# Mutating a minibinder against an AbrB/MazE/SpoVT family protein

The target is an AbrB/MazE/SpoVT family DNA-binding domain-containing protein from Bacteroidota.

Target sequence: MKIRISGNSVRLRLSQSEVLHFVSQGLVSDECHFGNEKLTYQIAQYNGNEIVASLTGQTISVQVPENLAAHWDTDTRVGFDGRMANGLFILIEKDFQCLKPRPNEDESDLFPNPQAECGDHD

Starting binder: MTADEMIQRIANIVKAGGFDDEEDFENSIGIHAYELAKRFGLSVKEVMREAKKILKKYNMERRRKVAEELLRRMRRVLRRANQ

Predicted starting complex, target first:
């Protein structure tokens, strides 16, 4: 799972297997190790009405309403977005293959880019 | 989700920034612009053409100004489709 923080924004990108796991099990978690300490970042389904994010200790948690997450593994939605009262922009999206494949990146578990199928030669 | 809300999402992505390069910017915006066109029955060619104009200008303008221009262009496409 990829995380990107840029100013007051958090973006999560999920591969095909991660989206399937998120919808079926309700939680995807990943880690970044800083020697003997780690940063955990996770996305979870919850019984609420808004997409929210929190930092508790060394854990970044993004929570998505269950009804919004339902069927995301099989439907055409790219993802979800939210904005917290403090202005935090939250974006959760499927991780798509680049139109021009990047050297040294494994894209085999990424979503096929729908732009490759039609009319992107303008 | 409404078409305007999807247009606002795209503008927020541009404002947030944090792209590795022009290709990352192009792919990130292009995926959402494509979904907008397909979901709301807009001309895919027109939507992608307007998005590409914004991508071409990204390196020469502040992220906020580029996002504002994107909002104007996509809302114009939406208004034409509703006539």
């Amino acid at each position: 799972m990829k995380i990107r923080i840029s100013g007051n924004s958090v973006r999560l990108r999920l591969s095909q297997s991660e989206v399937l796991h998120f919808v079926s099990q309700g939680l995807v978690s990943d880690e970044c190790h800083f020697g003997n300490e780690k940063l955990t970042y996770q996305i979870a389904q919850y019984n609420g009405n808004e997409i929210v994010a929190s930092l508790t200790g060394q854990t970044i948690s993004v929570q998505v309403p269950e009804n919004l997450a339902a069927h995301w593994d099989t439907d055409t939605r790219v993802g979800f977005d939210g904005r917290m009262a403090n202005g935090l922009f939250i974006l959760i999206e499927k991780d798509f293959q680049c139109l021009k494949p990047r050297p040294n990146e494994d894209e085999s578990d990424l979503f096929p880019n729908p732009q490759a199928e039609c009319g992107d030669h303008d | 989700m409404t078409a305007d809300e999807m247009i606002q999402r795209i503008a927020n992505i541009v404002k947030a920034g944090g792209f590795d390069d022009e290709e990352d910017f192009e792919n990130s915006i292009g995926i959402h612009a494509y979904e907008l066109a397909k979901r709301f029955g807009l001309s895919v060619k027109e939507v992608m053409r307007e998005a590409k104009k914004i991508l071409k200008k990204y390196n020469m303008e502040r992220r906020r100004k580029v996002a504002e221009e994107l909002l104007r262009r996509m809302r114009r496409v939406l208004r034409r489709a509703n006539q």

All structures and binding outcomes here are computed predictions, with no experiments behind them.

## Around the loop between helices 1 and 2

Q: A33, in binder helix 2, makes no steady contact with the target. Is A33->S predicted to bind more poorly than the starting design?

A: No, predicted binding is stronger, and this variant becomes the current lead. Serine makes no steady contact either. Elsewhere, binder F19 settles against target R11 and I31 against target N113, while other contacts fade, so any benefit is probably indirect.

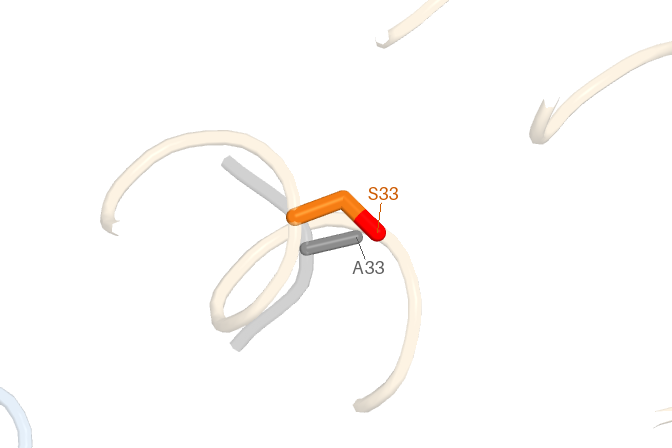
A33->S, with the old side chain gray and the new one orange; target residues, blue in these close-ups, are too distant to appear here. These views use one predicted model apiece and draw its polar contacts as dashes; the description keeps to bonds found in a majority of the models.

Q: The binder's loop residue D21 forms a salt bridge with target R102. How does D21->W affect recognition?

A: Predicted recognition suffers badly. Tryptophan cannot supply the negative charge and finds no lasting partner, which suggests that this spot rewards charge pairing over bulk.

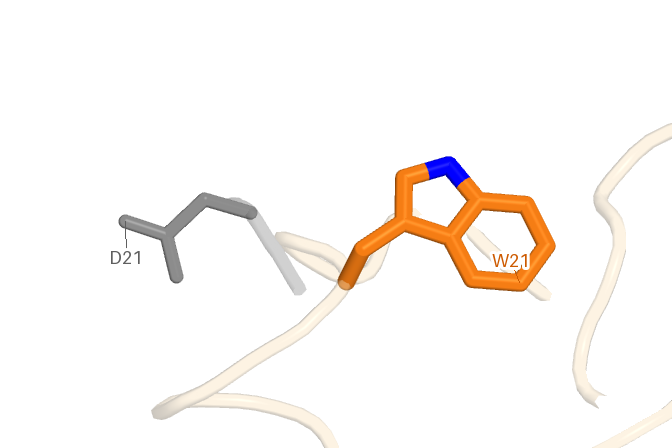
D21->W, with the old binder overlaid on the new pose and no target residue near enough to draw.

Q: R9, in binder helix 1, forms a salt bridge with target D81, hydrogen-bonds to the G79 backbone and rests against F80. Would R9->M change binding?

A: Yes, predicted binding is far weaker, and the binder has no reliable placement on the target. Methionine is long and flexible, but lacks the charged, hydrogen-bonding tip that probably anchors this helix.

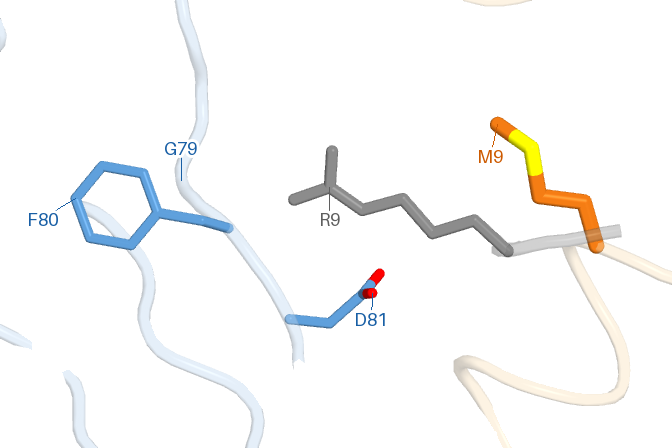
R9->M beside target G79, F80 and D81.

Q: G17, in the binder's loop, only grazes target S6 and R11. Does G17->D gain or lose affinity?

A: It loses a great deal of predicted affinity. The residue gains a backbone hydrogen bond to target S6, but binder I31 loses its own to target Q115. The loop may need glycine's small size or flexibility here.

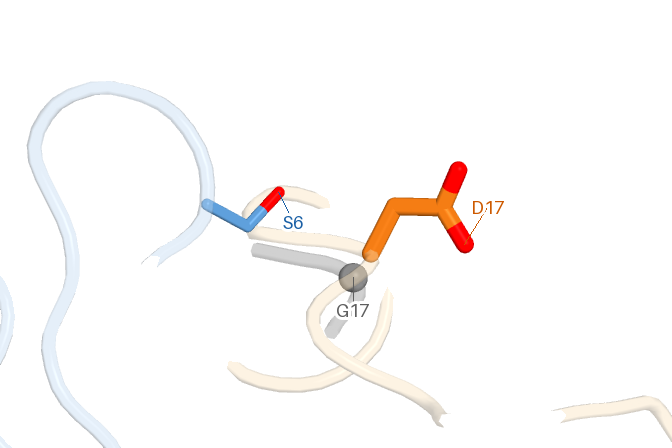
G17->D beside target S6.

## Along the helices

Q: E35, in binder helix 2, lies against target V78 and hydrogen-bonds to its backbone. Is E35->L a poorer binder than the current lead?

A: Yes, it is predicted to bind more weakly. Leucine touches target P114 instead, and binder I31 also loses contact with V78. Hydrophobic packing apparently cannot replace the hydrogen bond.

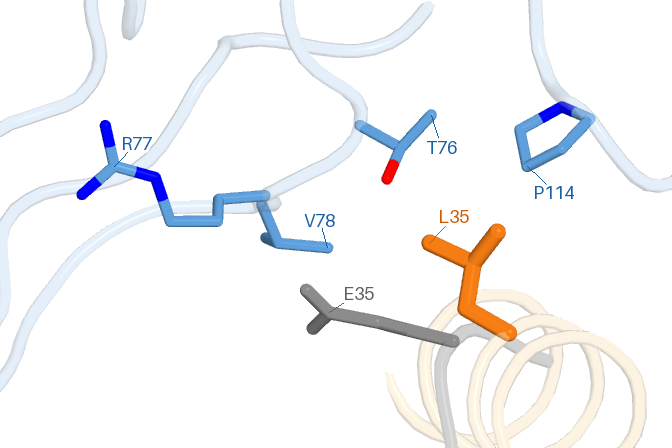
E35->L among target T76, R77, V78 and P114.

Q: What does E35->D, a shorter acid at that same contact with target V78, do to recognition?

A: Predicted recognition falls sharply. Aspartate still touches V78 but misses its backbone. Together with the leucine variant, this suggests the position needs both glutamate's reach and its hydrogen-bond acceptor.

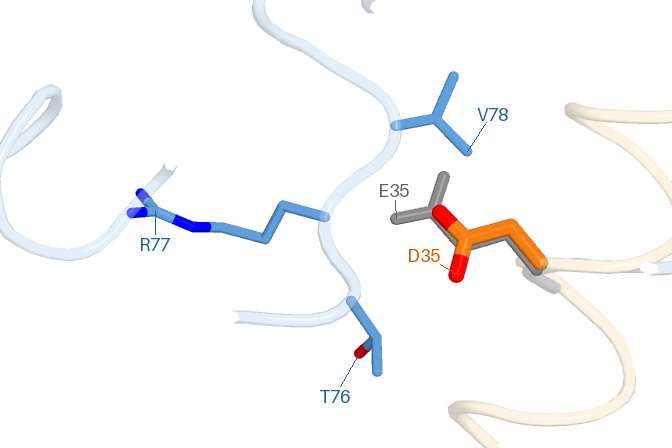
E35->D beside target T76, R77 and V78.

Q: Binder R9 holds target G79, F80 and D81. Would R9->Y bind any differently from the current lead?

A: Yes, far more weakly in the prediction, with no trustworthy bound arrangement. Tyrosine can donate a hydrogen bond but, like methionine, offers D81 no positive charge. That is the likely shared problem.

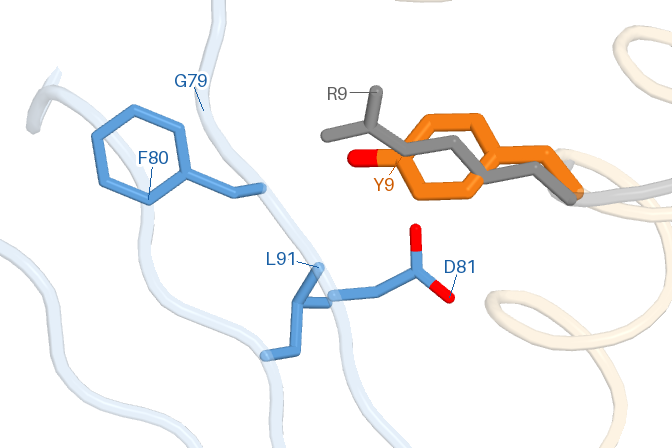
R9->Y near target G79, F80, D81 and L91.

Q: M48, in binder helix 3, leans on target Q115. Does M48->H raise or lower affinity?

A: It lowers predicted affinity. Histidine hardly reaches Q115, and binder I31 loses its backbone hydrogen bond to that residue. A flexible methionine may fit here more easily than a polar ring.

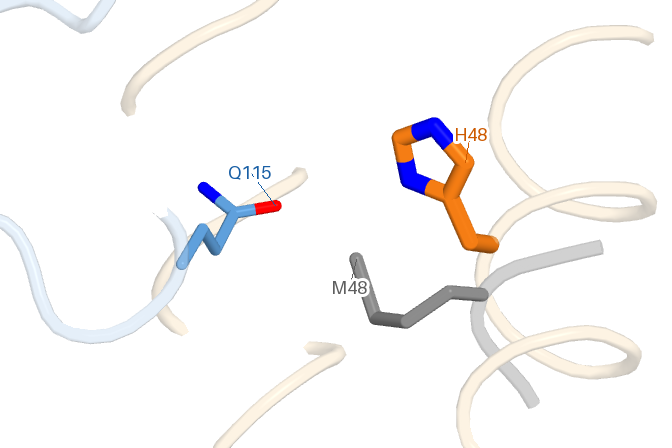
M48->H beside target Q115.

Q: N27, in binder helix 2, sits against target C98. Is it true that N27->Q weakens binding?

A: Yes, according to the prediction. Glutamine keeps the C98 contact and adds hydrogen bonds to the target backbone at F96, Q97 and L99. However, binder M48 leaves target Q115, and binder K52 loses its salt bridge to target D120. The local gains may come at helix 3's expense.

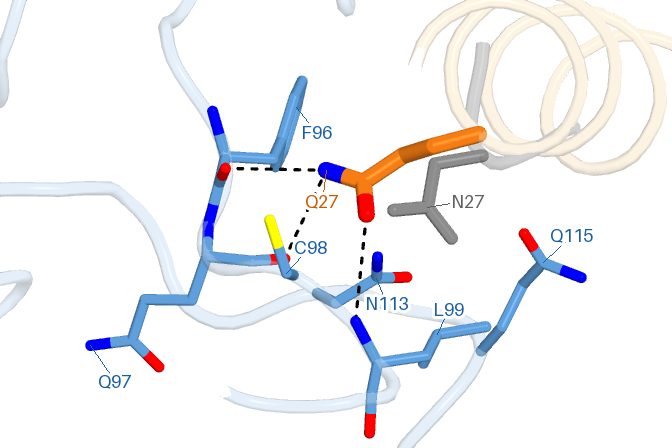
N27->Q among target F96, Q97, C98, L99, N113 and Q115.

Q: Y34, in binder helix 2, covers target P114 and C118. How does Y34->H affect recognition?

A: Predicted recognition suffers. The smaller ring touches target P114 and Q115 but leaves C118. The I31 backbone bond to target Q115 and the K52 bridge to target D120 also disappear, so the cost may arise beyond the ring itself.

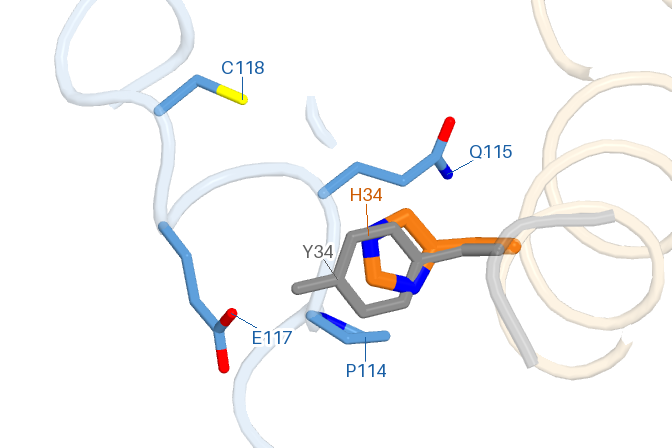
Y34->H beside target P114, Q115, E117 and C118.

## The loop and the target's arginines

Q: The binder's loop residue D20 pairs with target R4. Would D20->E make a difference to binding?

A: Yes, predicted binding is weaker. Glutamate keeps R4 and also reaches target R102, but comes close to target E105. Repulsion between the acids may outweigh the added salt bridge.

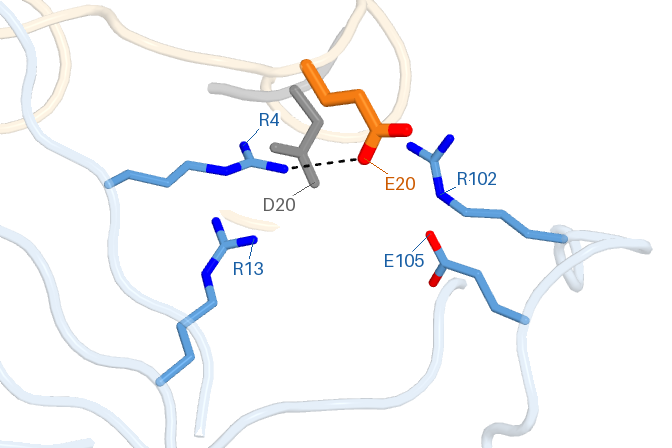
D20->E among target R4, R13, R102 and E105.

Q: F19, also in the binder's loop, rests on target R11. Does F19->L gain or lose affinity?

A: It loses much of its predicted affinity. Leucine scarcely meets R11, and binder D24 loses a salt bridge to target R13. A flat aromatic ring probably suits the arginine better and may help shape the loop.

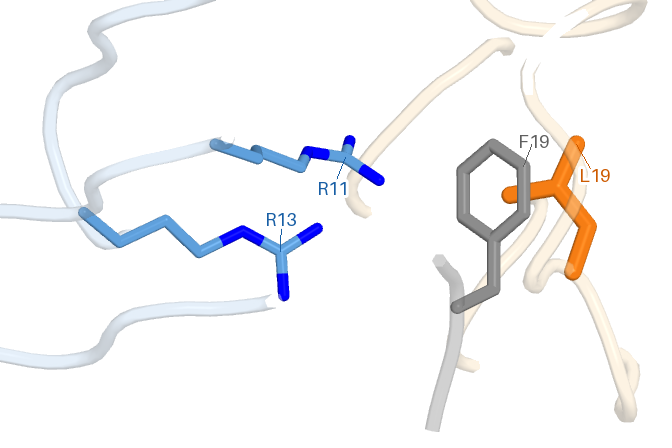
F19->L near target R11 and R13.

## The middle of helix 2

Q: Binder H32 touches target V78 and hydrogen-bonds to target E93. Is H32->Y the poorer binder?

A: No, it is predicted to bind more strongly and becomes the current lead, carrying A33->S along. Tyrosine keeps both contacts, and its hydroxyl may meet E93 at a better distance. The loop also rearranges its contacts: binder G17 and G18 gain backbone hydrogen bonds to target R11 and R4, respectively, while A16 loses its bond to target S6.

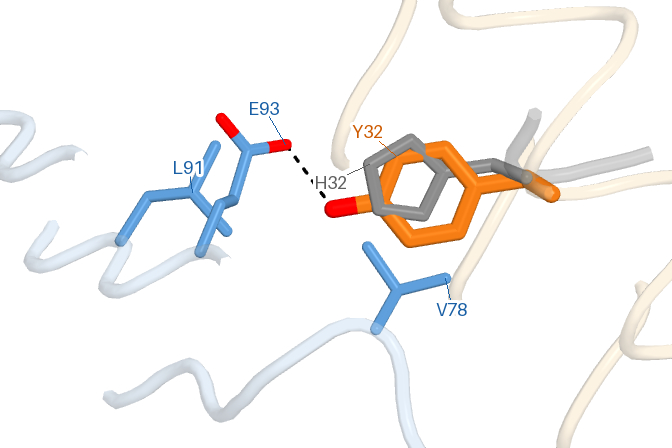
H32->Y beside target V78, L91 and E93.

Q: With Y32 in place, binder Y34 still covers target P114 and C118. What does Y34->H do to recognition now?

A: Predicted recognition is essentially unchanged, and the current lead keeps Y34. Histidine retains P114 and loses C118, but this time nothing changes elsewhere. The C118 contact alone therefore seems to matter little, and the mutation's effect appears to depend on its surroundings.

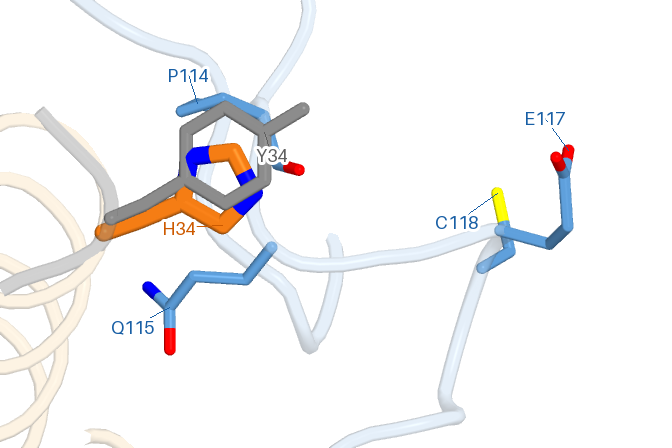
Y34->H in the Y32 binder, beside target P114, Q115, E117 and C118.

Q: Binder Y32 meets target V78 and E93. Would Y32->P alter binding?

A: Yes, predicted binding is far weaker, with no dependable docked position. Proline cannot hydrogen-bond to E93 as histidine and tyrosine do, and it probably distorts the helix too.

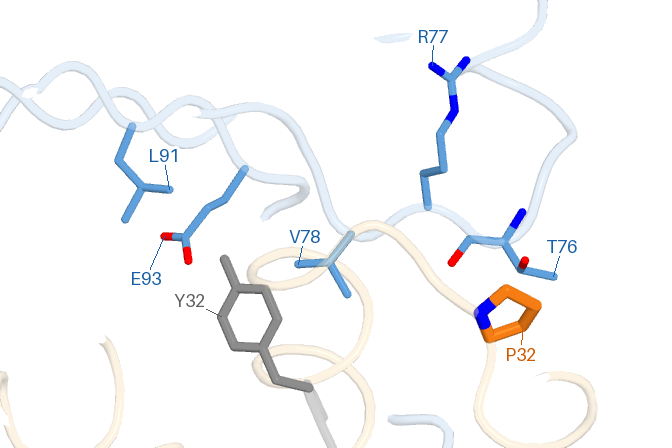
Y32->P overlaid on the earlier design's pose, near target T76, R77, V78, L91 and E93.

## The loop against the target's strands

Q: The backbone of binder G18 hydrogen-bonds to target R4 and R11. Does G18->L gain or lose affinity?

A: It gains predicted affinity and becomes the current lead. The backbone bonds at this position survive, though neighboring G17 loses its bond to R11. Leucine nestles against target S9, V10, R11, F89 and L91, probably filling a partly hydrophobic space that glycine leaves empty.

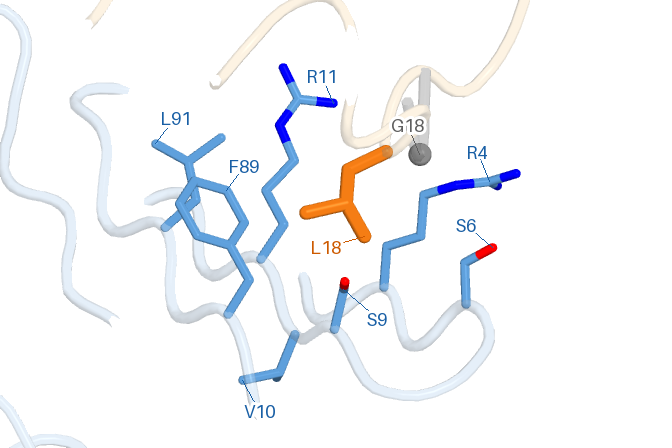
G18->L among target R4, S6, S9, V10, R11, F89 and L91.

## What this target wants

The best design combines G18->L/H32->Y/A33->S. Its modelled interface is confident, and it is predicted to bind far better than the starting design.

Final binder: MTADEMIQRIANIVKAGLFDDEEDFENSIGIYSYELAKRFGLSVKEVMREAKKILKKYNMERRRKVAEELLRRMRRVLRRANQ

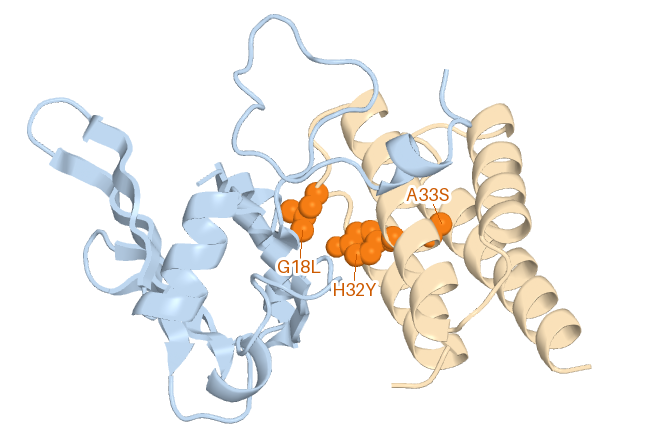
The final complex, with the target pale blue, the binder pale orange and the mutated side chains as orange spheres.

In helix 1, the predictions favor arginine at binder position 9, facing target D81. In the loop they favor glycine at 17, leucine at 18 against target F89 and L91, and phenylalanine at 19. Aspartates at 20 and 21 pair with the target's R4, R13 and R102.

In helix 2, they favor tyrosine at 32 for target V78 and E93, serine at 33, and glutamate at 35 to reach the V78 backbone. I31, never mutated here, packs against target V78, F96 and P114. Asparagine at 27 and methionine at 48 beat the alternatives tried, while position 34 tolerates histidine alongside Y32.

The predictions argue against removing the charge at 9 or 21, shortening the acid at 35, lengthening the one at 20, or putting proline at 32. They also caution against judging a mutation by its new hydrogen bonds alone, since contacts elsewhere can be lost in exchange.